Target, a Rho termination factor N-terminal domain-containing protein from Firmicutes bacterium CAG:124: MAVEYKPGMTKPELLELAVVNGIDVDDSMTKAKIIAAIDAHNAQEAAESGGEGNNTTPDENAEQSGAEGEEDVPDGYDLFVYAGPTLPRGRLKENAVFRGTFEDVKAYLADVLEVYPQVARLIVPVNRLAAFSVKVKTPGNLAHKYYSDIVSTMRGNREV

Starting design, a 64-residue minibinder: GSSANLERFLRELRRIFDKLPKIGGVLVFNFDFDEIEKMSEEDLDEYLEKVREKIIEEYEKARQ

The site is a target strand edge and the largely nonpolar surface around it. The binder's Leu27 and Phe29 pair with that strand through backbone hydrogen bonds to Arg99 and Val97. On one side, the binder's first helix covers the target's Leu79 and reaches Leu129; on the other, the binder's Val26 and Val28 meet Phe98 and Tyr108. All structures are predicted, and each effect comes from comparing computed interfaces, not from measurement.

The first step is A4Y, which in silico should raise affinity for the target. Neither alanine nor tyrosine makes a steady target contact from this loop near the binder's N-terminus. The binder settles into a different pose, but the contacts do not explain the gain. Tyr4 is carried forward in the new incumbent.

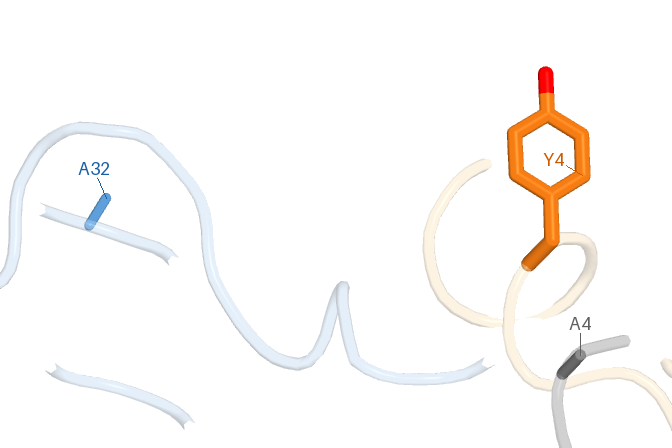
A4Y with the target's Ala32, the old side chain in gray, the new one in orange and target residues in blue. Dashes in these pictures mark polar contacts in a single prediction; the description keeps to bonds found in a majority of the models.

The F17K variant is predicted, all told, to bind more weakly than the incumbent. From the first helix, the binder's Phe17 lies against the target's Leu79 and Arg99 and makes a backbone hydrogen bond to Arg99. Lysine keeps these contacts and adds a salt bridge to the target's Asp78, which apparently does not repay the loss of the ring.

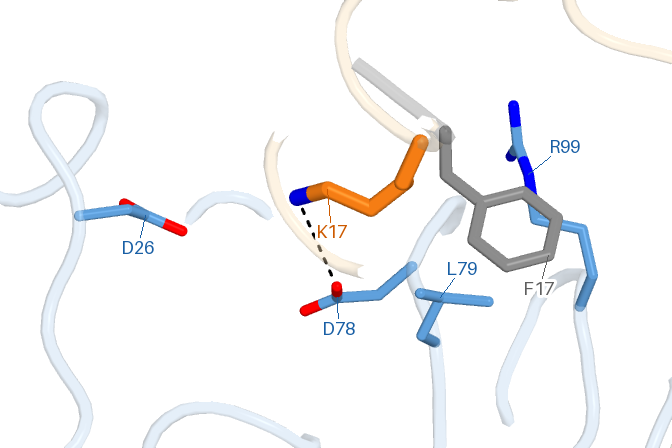
F17K with the target's Asp78, Leu79 and Arg99, the old binder overlaid on the new pose.

In terms of predicted binding, L10Y with Y59E is a setback. In the first helix, Leu10 rests on the target's Val126, and tyrosine extends to Leu129 as well. In the third helix, Tyr59 grazes the target's Arg99, whereas glutamate finds no steady partner. The pose also moves, and neither edit can be blamed alone.

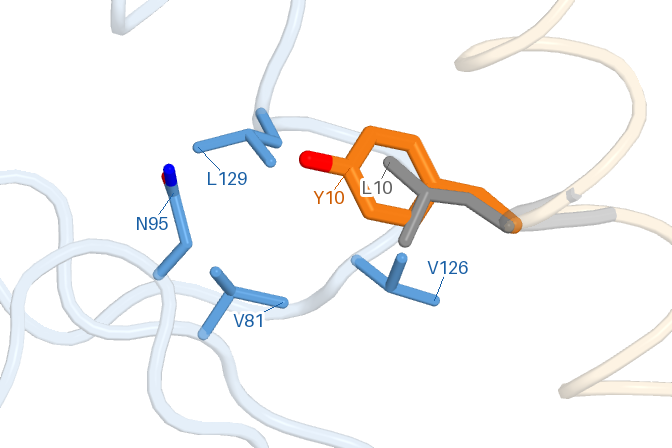
L10Y with the target's Val81, Asn95, Val126 and Leu129, the old binder overlaid on the new pose.

Carrying F33M, the binder is expected to bind worse than the incumbent. Phe33, in its second helix, spans the target's Val81 and Asn95, while methionine keeps only Asn95. The first helix picks up contacts with the target's Leu129 and Val97, but these seem a poor exchange for a ring covering Val81.

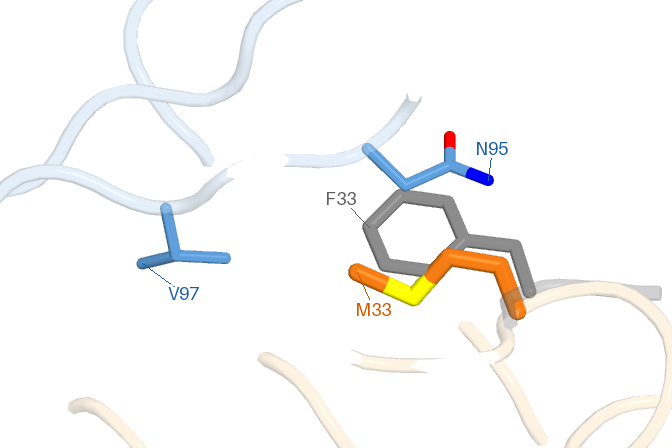
F33M with the target's Asn95 and Val97, the old binder overlaid on the new pose.

In the F31L variant, modelled recognition of the target is poorer. Both side chains touch the target's Val97 from the loop after the binder's strand, and the binder's Phe33 now reaches it too. With the partner unchanged, the likely difference is that a broad ring covers this valine better than leucine does.

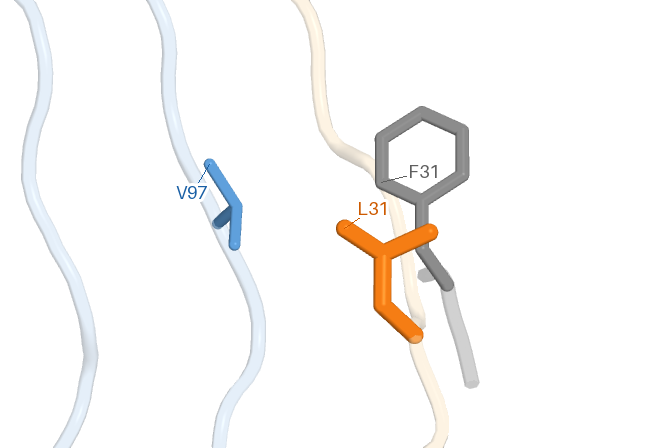
F31L with the target's Val97.

In silico, L13F should lower affinity. The binder's Leu13, in the first helix, only brushes the target's Leu79 and Val97, and phenylalanine presses on both. However, the binder repositions and its Asn30 leaves the target's Lys93, suggesting that the ring needs more room than this spot offers.

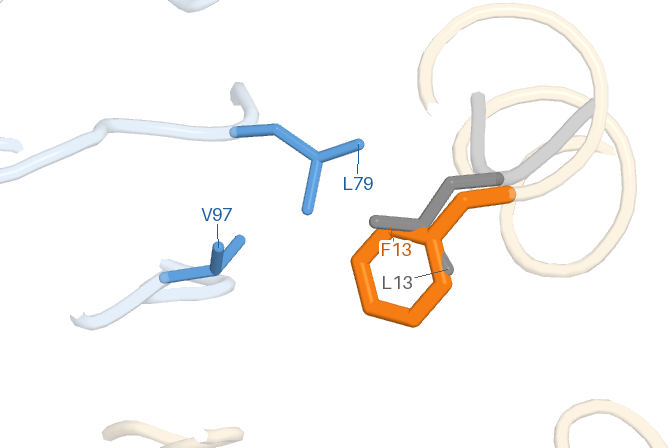
L13F with the target's Leu79 and Val97, the old binder overlaid on the new pose.

The variant combining L27Q and F31Q is predicted to bind much more weakly. In the binder's strand, Gln27 retains the backbone pairing with the target's Arg99. Gln31 gives up the target's Val97 and only skims Asn95, and the pose changes. Losing nonpolar cover on Val97 is a plausible cause, consistent with F31L, though Gln27 may contribute.

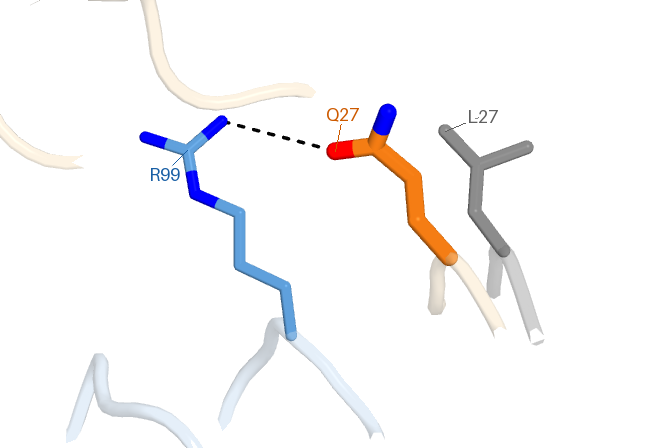
L27Q with the target's Arg99.

For computed binding, F17R is a step backward from the incumbent. Arginine forms a salt bridge with the target's Asp78 and keeps Leu79 and the backbone hydrogen bond, but no longer lies against Arg99. The binder shifts, and its Arg14 loses its own bridge to Asp78. As with lysine, a charged chain appears to be a poor substitute for the ring.

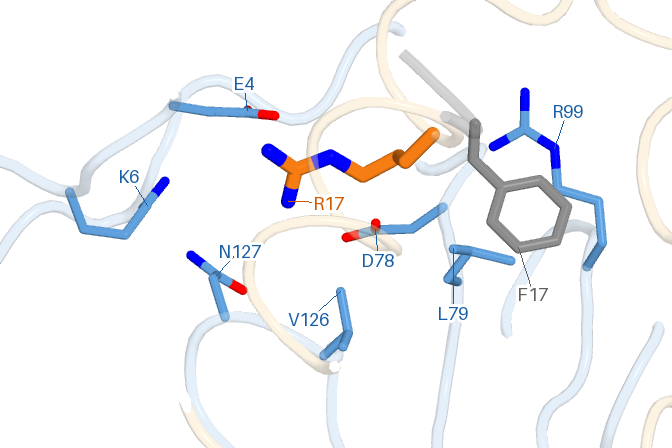
F17R with target residues including Asp78, Leu79 and Arg99, the old binder overlaid on the new pose.

With L13Y, the binder is expected to bind far worse than the incumbent. Like phenylalanine, tyrosine turns leucine's light touch on the target's Leu79 and Val97 into fuller contact. Both rings may crowd the interface, and tyrosine probably pays extra for bringing a hydroxyl into nonpolar surroundings.

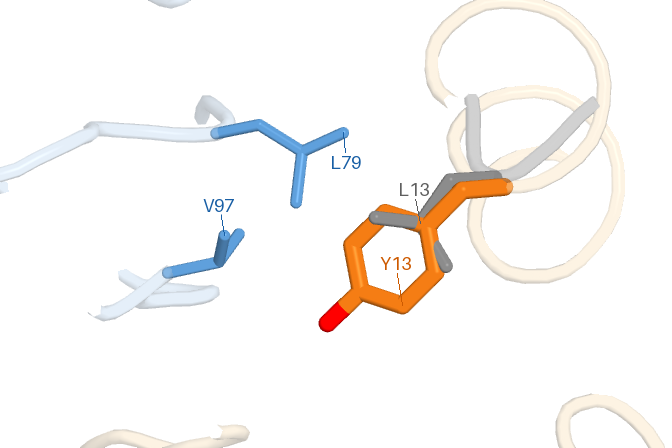
L13Y with the target's Leu79 and Val97, the old binder overlaid on the new pose.

In the V26A variant, predicted recognition is essentially intact. From the loop before the binder's strand, valine touches the target's Phe98, Asp104, Val105 and Tyr108. Alanine keeps only Asp104 and Val105, so the aromatic contacts seem to contribute little from this position. With no clear gain, the incumbent keeps Val26.

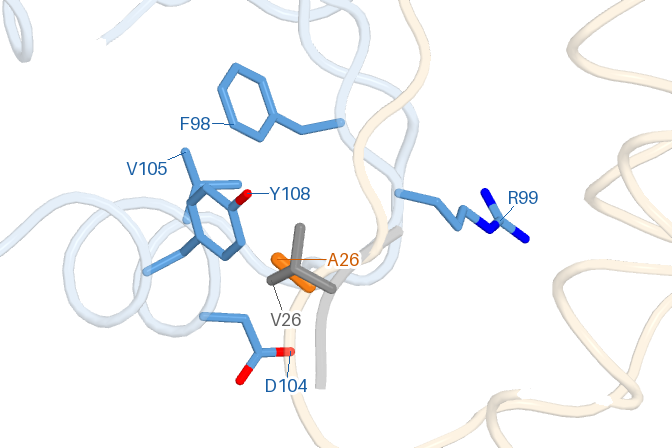
V26A with the target's Phe98, Asp104, Val105 and Tyr108.

N30R should, in silico, reduce affinity. The binder's Asn30 sits just past its strand, against the target's Lys93, and arginine keeps that contact while the binder's Phe33 gains one with Leu129. Placing a positive charge beside a lysine may account for the loss.

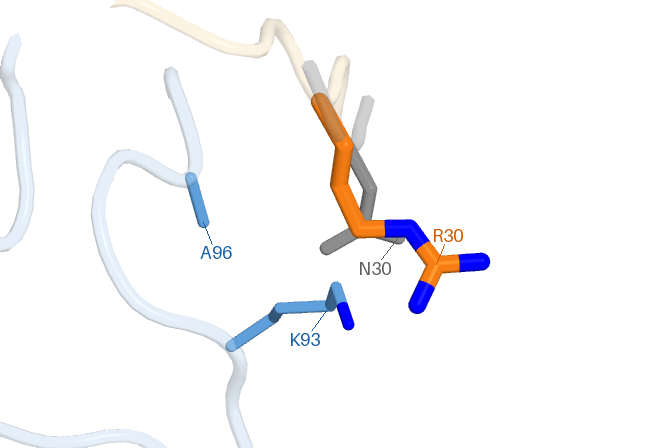
N30R with the target's Lys93 and Ala96.

Overall, the L10A variant is computed to bind more weakly. Alanine still touches the target's Val126, but offers less nonpolar surface than leucine. Further along the helix, the binder's Phe17 loses its backbone hydrogen bond to the target's Arg99, so Leu10 may help seat the whole helix.

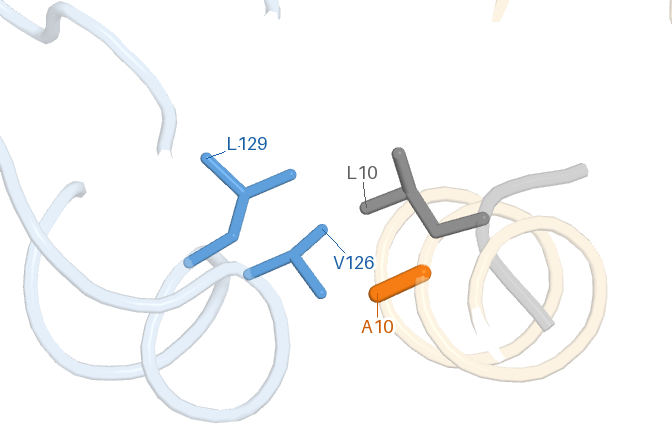
L10A with the target's Val126 and Leu129.

In terms of predicted binding, V26H with N30Q falls behind the incumbent. His26 keeps only the target's Tyr108, losing Phe98 along with the Asp104 and Val105 contacts that even alanine preserves. Gln30 stays against the target's Lys93 and adds Ala96. Histidine may be too bulky here, but position 30 is also sensitive, so the cause remains open.

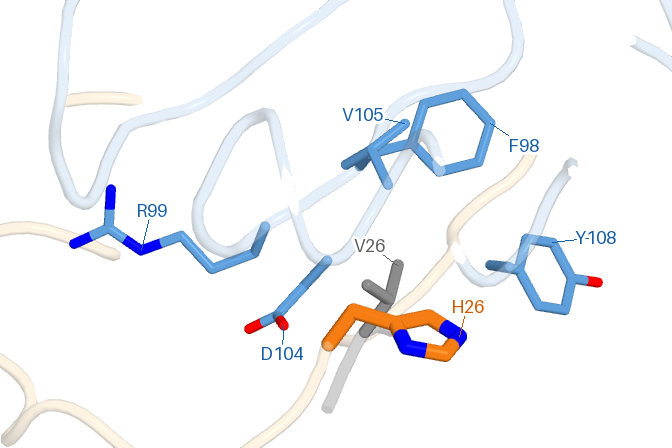
V26H with the target's Phe98, Asp104, Val105 and Tyr108.

Carrying E7M, the binder is expected to bind like the incumbent. Glu7, early in the first helix, has no steady partner in the incumbent, and methionine merely grazes the target's Ala130, while the binder's Asn30 slips off Lys93. This position seems too peripheral to matter much, and Glu7 stays.

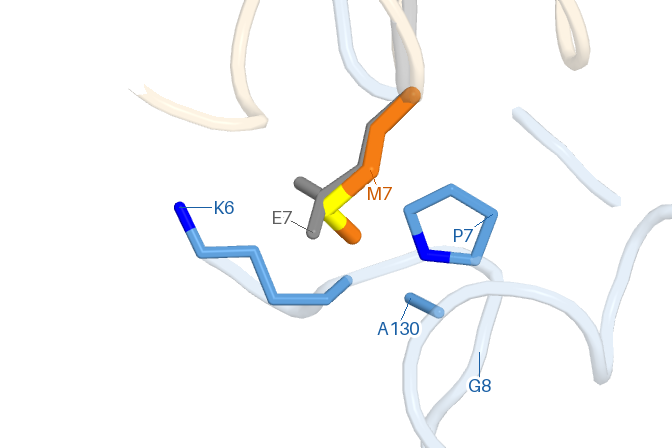
E7M with target residues including Ala130, the old binder overlaid on the new pose.

In the F33Y variant, modelled recognition is poorer. Tyrosine stays against the target's Asn95 and adds a hydrogen bond to its backbone, but lets go of Val81, and the binder's Asn30 again leaves Lys93. Methionine also loses Val81, which suggests that this nonpolar contact is worth more than the new bond.

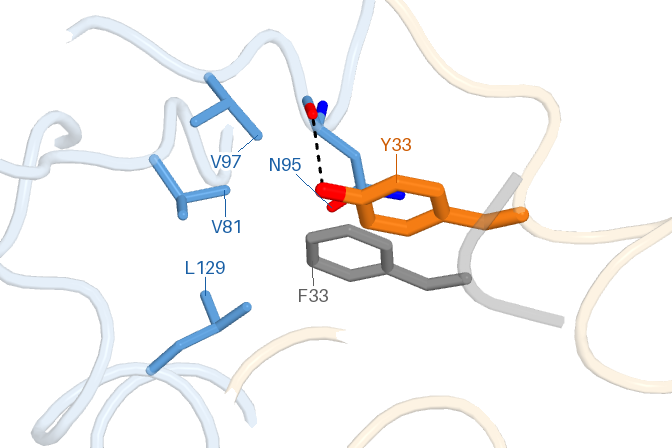
F33Y with the target's Val81, Asn95, Val97 and Leu129.

In silico, R14M with K22R should raise affinity. In the first helix, Met14 trades arginine's salt bridge to the target's Asp78 and its contact with Leu79 for nonpolar contact with Val126. In the following loop, where Lys22 only brushes the target's Arg99, Arg22 forms a salt bridge with Asp75 and lies against Tyr77. Either change could supply the gain, and both are carried forward.

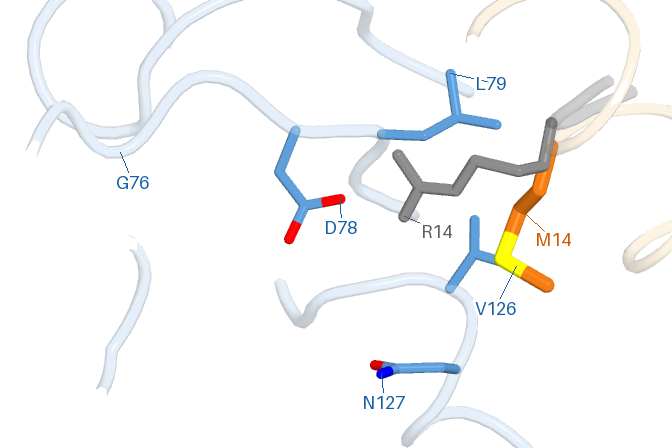
R14M with the target's Asp78, Leu79 and Val126.

The best design overall carries A4Y, R14M and K22R. Its modelled interface is confident, and it is predicted to bind far better than the start.

Final design: GSSYNLERFLRELMRIFDKLPRIGGVLVFNFDFDEIEKMSEEDLDEYLEKVREKIIEEYEKARQ

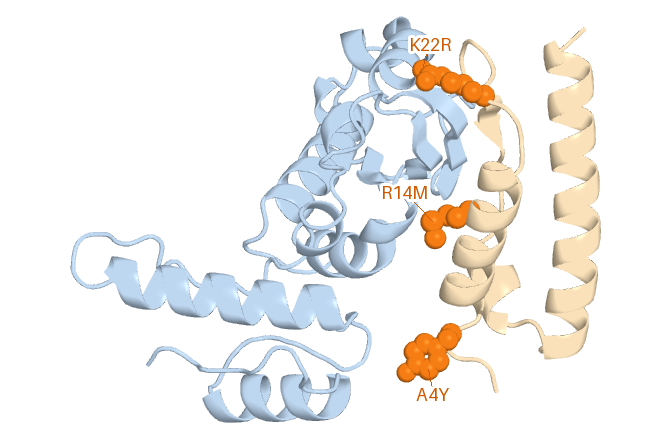
The final complex, with the target in pale blue, the binder in pale orange and side chains that differ from the start as orange spheres.

For this target, the predictions favor a paired strand flanked by well-fitted nonpolar side chains. Binder positions 27 and 29 supply the backbone pairing with the target's Arg99 and Val97, while Val28 covers Phe98 and Tyr108. Phenylalanine is preferred over every replacement tried at 17, against the target's Leu79 and Arg99; at 31, against Val97; and at 33, against Val81 and Asn95. Leucine suits 10 and 13, and either valine or alanine serves at 26. Met14 by the target's Val126 and Arg22 by Asp75 and Tyr77 are supported as a pair, and Tyr4 helps for reasons that remain unclear.

The models argue against rings at binder position 13, positive charges at 17 and 30, trimming 10 to alanine, and putting glutamine at both 27 and 31. At this site, a new salt bridge or hydrogen bond is not predicted to make up for replacing a well-placed phenylalanine.